Side-chain changes in a minibinder against a DUF4404 family protein

The target is a DUF4404 family protein from Alcaligenaceae, or possibly one domain of it: MTIVKSDGGIVDACAEQAALLSKRAHKEALSGAALDAEVAALLDGFRQQIGRSGSDVEPEDVTRKLATRLRLYADTLYDEMPEAKEVLLRLAEGVERQEA

The starting binder is a helical miniprotein of 81 residues: MSEEERRKRFLEILQQLINRLRVLKEAAKNGEMSEEELQERSDQLRKDIRELSEQPTPEGLEDLLDALMHAFAKFRRKYLQ

Here is the predicted structure of the unmutated complex.
Amino acid sequence: MTIVKSDGGIVDACAEQAALLSKRAHKEALSGAALDAEVAALLDGFRQQIGRSGSDVEPEDVTRKLATRLRLYADTLYDEMPEAKEVLLRLAEGVERQEA
Amino acid sequence: MSEEERRKRFLEILQQLINRLRVLKEAAKNGEMSEEELQERSDQLRKDIRELSEQPTPEGLEDLLDALMHAFAKFRRKYLQ
């Protein structure tokens, strides 16, 4: 897990991890319970990274920027790769829900 | 300039290019832009992507740049000649 110092660096690191899982999901056609487990694990990791960032980082701002980034990738880069797109959209939704 | 600062700047530009592709895709889908304007803006985006790709690609961004280049090529095939 990468240690980051700012909200921009956290967003970049989390988005990189999301892109890696989306690539795996496309390559391996991940679905069902296996995919659910991977998505859940990654969301837990995002929460830990955001929580570790210290008082200079606003969790709600990181969450919003991350979700926006993931949706941009899903809708623009991976819109014709259903498994990759699904992973990114699920992660974006999951990040937004965890703020509550 | 440090490699971390170079990586961050490269990624910022890369994200701007991705967003420009999103805008073009939406305009093409909605039919709100002439074929001539779409071609012109697509040609400029192509030049800007090429310019970024001529720089050494920072560690960890190769796949994202490749995804942009691939998505842009698909966009051109679908909406342009």

The site comprises two helical stretches of the target, one bearing D12, E16, A19, L20 and K23, the other R69, L72, Y73, D75, T76 and L77, followed by the loop residues Y78, D79 and E80. The binder meets it with its first and third helices. Every structure, and every gain, loss or tie described here, comes from computation and not from measurement. Each variant is compared with the parent sequence, meaning the best design up to that point.

The first variant is K8L, in the binder's first helix, where the lysine forms a salt bridge with target D12. It ranks level with the parent sequence and is not kept. Leucine only grazes D12, which suggests that this ion pair contributes little.

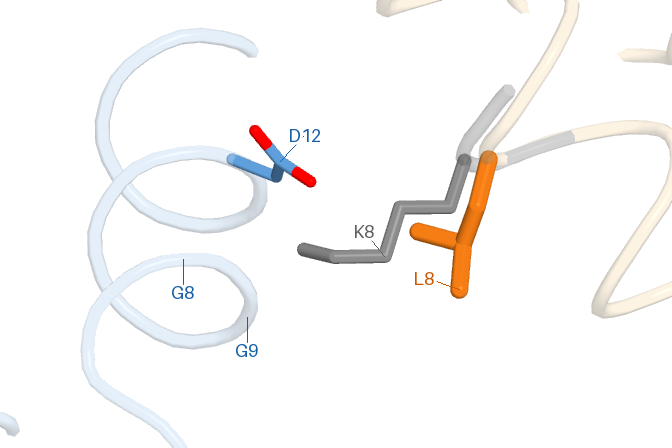
K8L near target G8, G9 and D12, with the old side chain gray, the new one orange and the target's residues blue. Dashes in these pictures mark polar contacts in a single prediction; the discussion ignores those that don't recur across predictions.

I18V+R22Q alters neighboring turns of the same helix. Binder I18 lies against target L72, Y73, T76 and L77, and binder R22 against L72 and T76. The variant ranks worse. Q22 keeps the arginine's partners, but V18, a carbon shorter than isoleucine, no longer reaches Y73. Looser hydrophobic packing is a plausible cause, although the two changes cannot be judged separately.

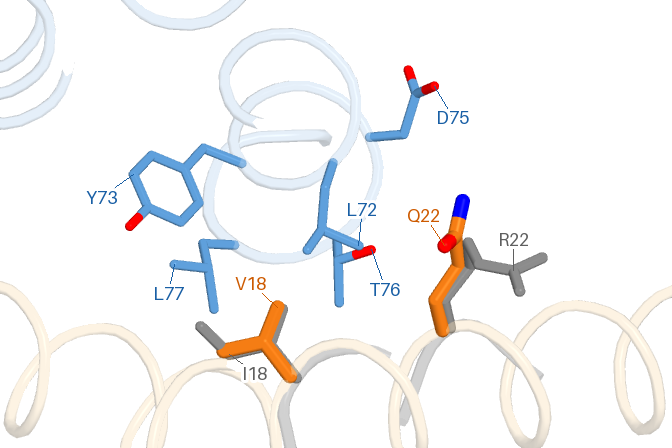
I18V+R22Q beside target L72, Y73, D75, T76 and L77.

R7K exchanges one basic residue for another where the first helix makes a salt bridge with target E16. The change is predicted to strengthen binding, and K7 enters the parent sequence. Lysine forms the same bridge, so the contacts do not explain the gain.

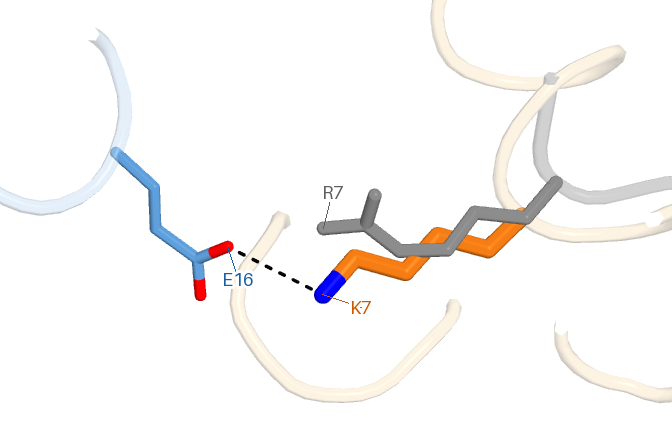
R7K opposite target E16.

I18Y+R22W places aromatic rings at the two binder positions that share target L72 and T76. This variant scores far below the parent sequence. No reliable bound arrangement emerges, so new contacts cannot be described. Most likely one or both rings are too bulky for the space between the helices.

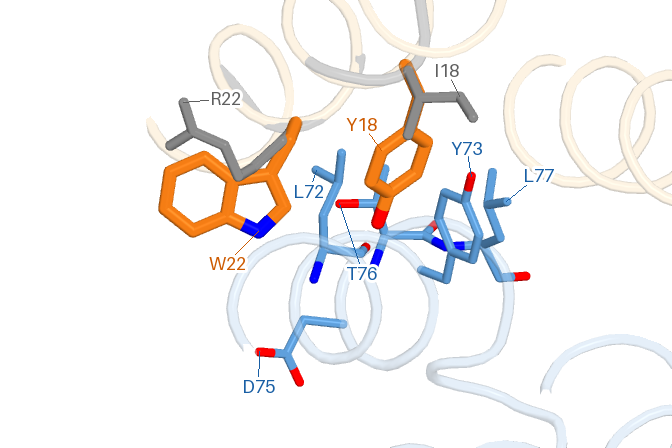
I18Y+R22W laid onto the earlier design's pose, with target L72, Y73, D75, T76 and L77.

In the third helix, K74R replaces a lysine paired with target E80. The change is predicted to be harmless but no help, and K74 stays. Arginine bridges to both D79 and E80 of the target and hydrogen-bonds to the backbone of L77. Extra polar contacts at a loop may do little more than repay the cost of shedding water and immobilizing a long side chain.

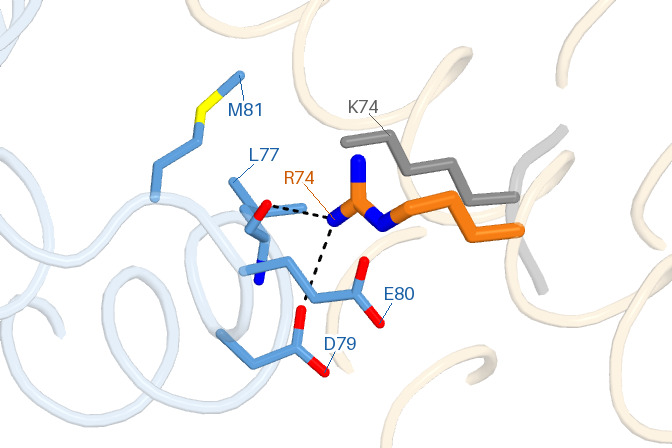
K74R near target L77, D79, E80 and M81.

I18L moves the branch point of the binder side chain that sits among target L72, Y73, T76 and L77, without altering its size. The result is expected to be a much weaker binder. Leucine touches the same residues, but binder R22 loses contact with target T76, and binder L68 with target L77. The different shape appears to disturb the seating of both helices, so hydrophobicity and volume are not enough here.

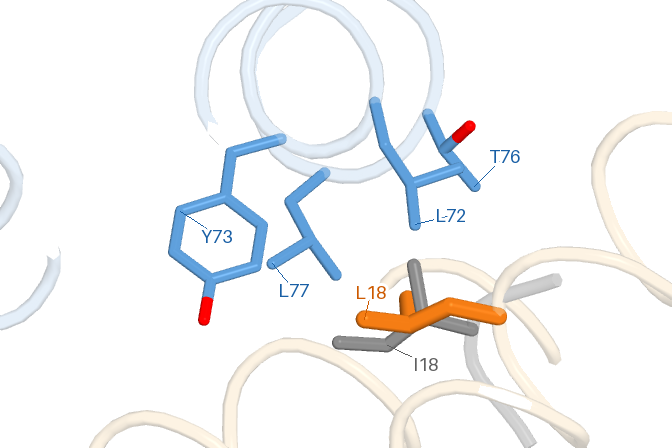
I18L among target L72, Y73, T76 and L77.

D63A removes a carboxylate from the third helix, where the aspartate rests against target K23 and forms a salt bridge with it. The ranking is essentially unchanged, and the variant is set aside. Alanine still touches K23, while binder Q15 gains a hydrogen bond to target Y73 and binder L64 reaches target A19. Either the bridge is worth little or these contacts make up for it.

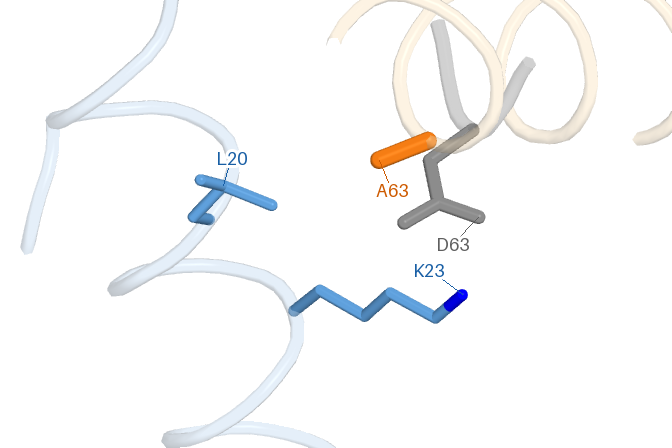
D63A beside target L20 and K23.

L11Y+K74Q changes both binding helices: L11 leans on target D12, and K74 pairs with target E80. The combination is predicted to be harmful. Y11 stays against D12 and hydrogen-bonds to its backbone and to target Y73, whereas Q74 scarcely reaches E80. The lost ion pair may be responsible, or the tyrosine may fit poorly despite its hydrogen bonds.

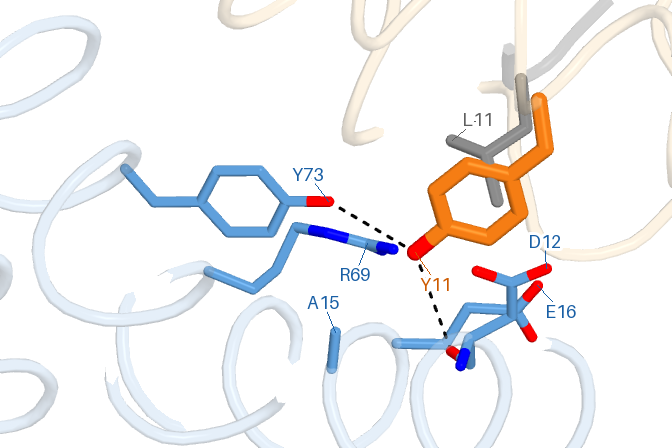
L11Y with target D12, A15, E16, R69 and Y73.

L21Q puts an amide in place of a first-helix leucine that contacts target T76. It ranks far worse than the parent sequence. Glutamine still meets T76, but binder R22 loses that residue, binder K25 loses its hydrogen bond to the T76 backbone, and binder A71 parts from target L77. Leucine probably provides nonpolar support for this whole end of the interface.

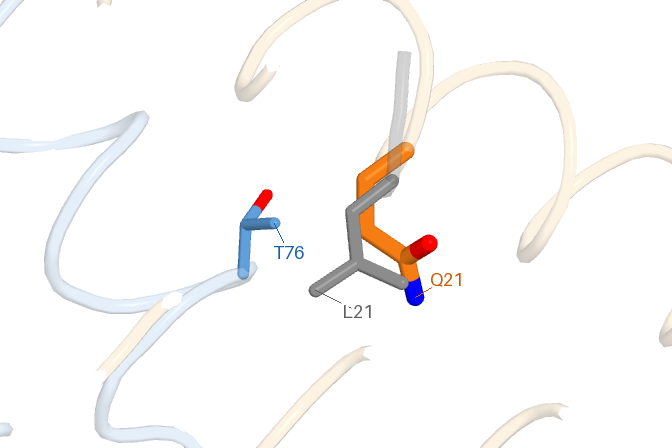
L21Q next to target T76.

L64R introduces a long, charged side chain where a third-helix leucine lies against target Y73. The change is predicted to weaken binding severely, and the complex can no longer be modelled with confidence. A likely reason is that the guanidinium group would be forced into largely nonpolar surroundings, with the target's positive R69 nearby.

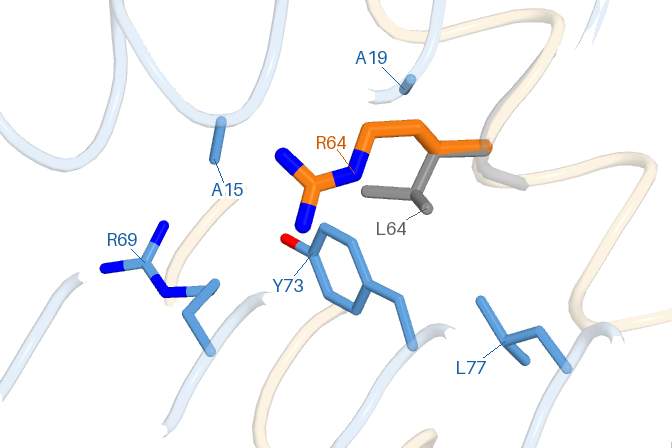
L64R laid onto the earlier design's pose, with target A15, A19, R69, Y73 and L77.

Q15R+D63N changes the binder glutamine that lies along target R69 and the aspartate paired with target K23. The variant scores about the same as the parent sequence and is not retained. R15 stays against R69, bringing like charges together, and N63 touches K23 without a salt bridge. Solvent may screen the repulsion, and the result again suggests that position 63 need not be acidic.

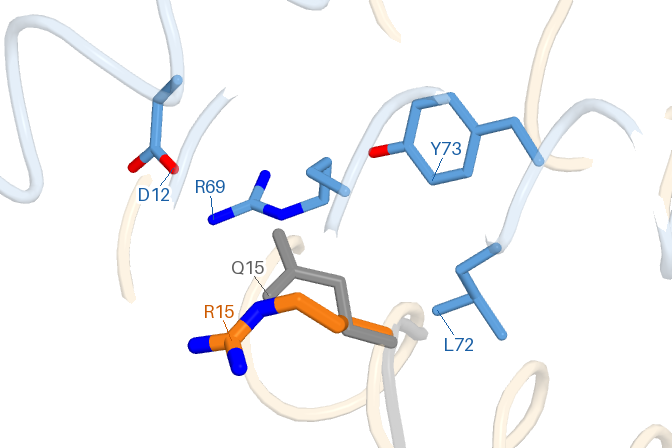
Q15R near target D12, R69, L72 and Y73.

G60A adds a methyl group to a binder loop residue that only brushes target E16. Its predicted effect is neutral, so glycine remains. Alanine makes firmer contact with E16, but a small nonpolar patch against a charged side chain presumably offers little.

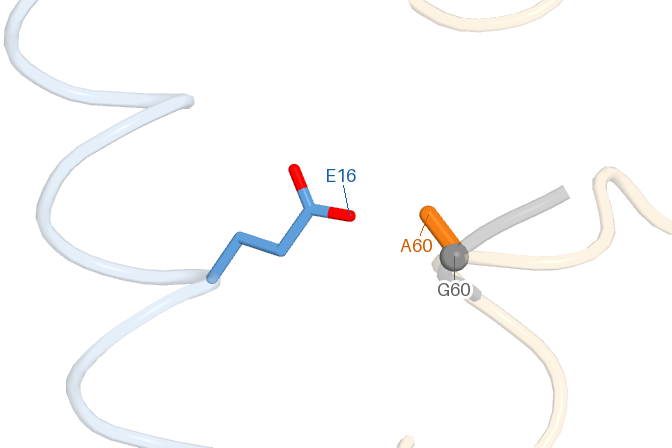
G60A beside target E16.

R22H+D63V replaces the arginine lying on target L72 and T76 and the aspartate bridged to target K23. The variant scores above the parent sequence, and both changes are carried forward. H22 keeps the arginine's partners and adds a hydrogen bond to T76. V63 gives up the salt bridge and nestles against target A19, L20 and K23, a surface well suited to a small hydrophobic group, since much of a lysine side chain is hydrocarbon. Binder Q15 now rests on target Y73 and hydrogen-bonds to it, and binder L64 reaches target A19. Similar neighboring contacts accompany D63A without benefit, so the gain more likely comes from the valine's wider packing, the histidine, or both. Neither is tested alone.

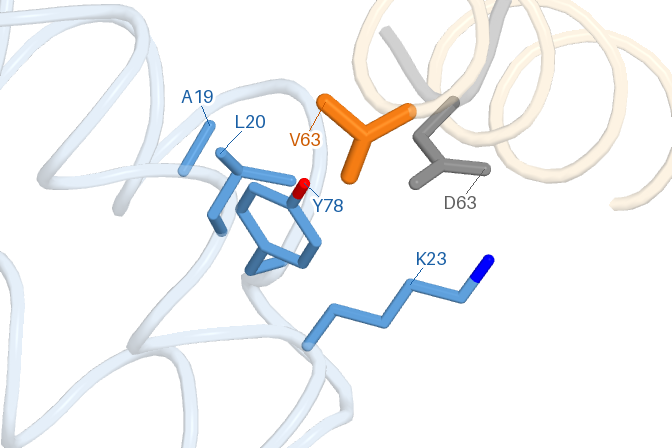
D63V against target A19, L20, K23 and Y78.

R50E+D66E changes residues in the binder's second and third helices, neither in steady contact with the target. It ranks alongside the parent sequence and is dropped. E50 remains out of contact, E66 just skims target K23, and binder H70 comes to touch target M81. These peripheral contacts seem too slight to matter.

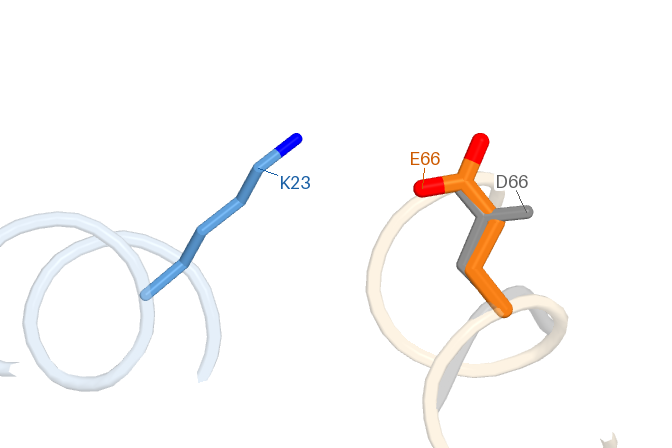
D66E near target K23.

K7R+Q15E restores arginine at the position paired with target E16 and makes an acid of the glutamine that contacts target R69 and Y73. This variant is expected to be a weaker binder. R7 keeps the bridge to E16, and E15 retains the hydrogen bond to Y73 while adding a salt bridge to R69. Undoing the helpful R7K change may account for the decline, which leaves the effect of E15 uncertain. The added ion pair is, in any case, not enough to prevent it.

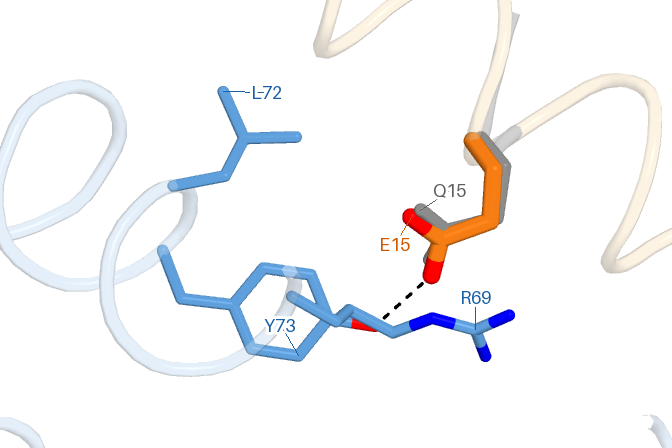
Q15E with target R69, L72 and Y73.

K47A shortens a second-helix lysine that has no lasting contact with the target. The change is predicted to be harmless, without advantage, and is not adopted. Alanine is likewise away from the interface. Binder I18 loses its contact with target T76, for no evident reason and at no apparent cost.

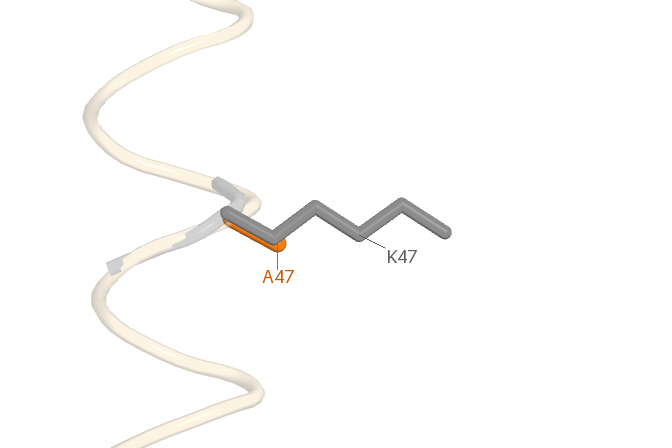
K47A, with no target residue close enough to be drawn.

The best design overall carries R7K+R22H+D63V, ranks better than the starting binder and has a confidently predicted interface: MSEEERKKRFLEILQQLINRLHVLKEAAKNGEMSEEELQERSDQLRKDIRELSEQPTPEGLEVLLDALMHAFAKFRRKYLQ

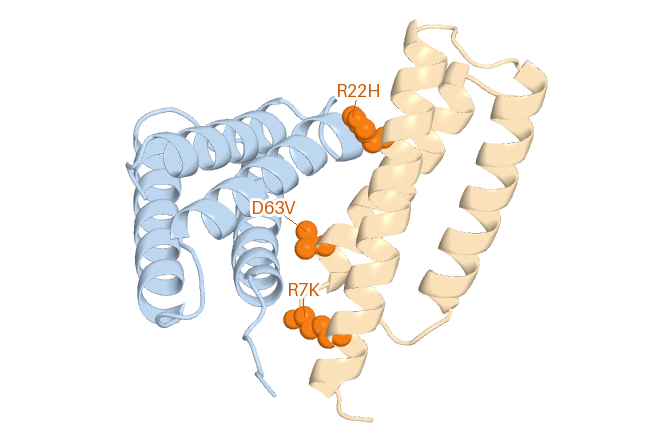
The final complex, with the target pale blue, the binder pale orange and the side chains that differ from the start as orange spheres.

The predictions favor a binder that covers target L72, Y73, T76 and L77 with closely fitting aliphatic side chains. Isoleucine is preferred at binder position 18, where even leucine is heavily penalized, and leucine at 21 and 64, with A67, L68 and A71 completing the cover over L77. Glutamine at 21, arginine at 64 and paired large aromatics at 18 and 22 are the other clearest things to avoid. Histidine at 22, hydrogen-bonded to target T76, and valine at 63, against target A19, L20 and K23, are favored as a pair.

Around this center, the predictions favor lysine over arginine at binder position 7, opposite target E16. The best design also keeps L11 against target D12, Q15 against R69 and Y73, K25 paired with D79, and a basic residue at 74, where lysine and arginine serve equally, facing E80. The salt bridges from binder positions 8 and 63 appear dispensable, and no variant that adds a salt bridge ranks better. On this surface, preserving the shape of the nonpolar center is predicted to matter more than multiplying polar contacts around it.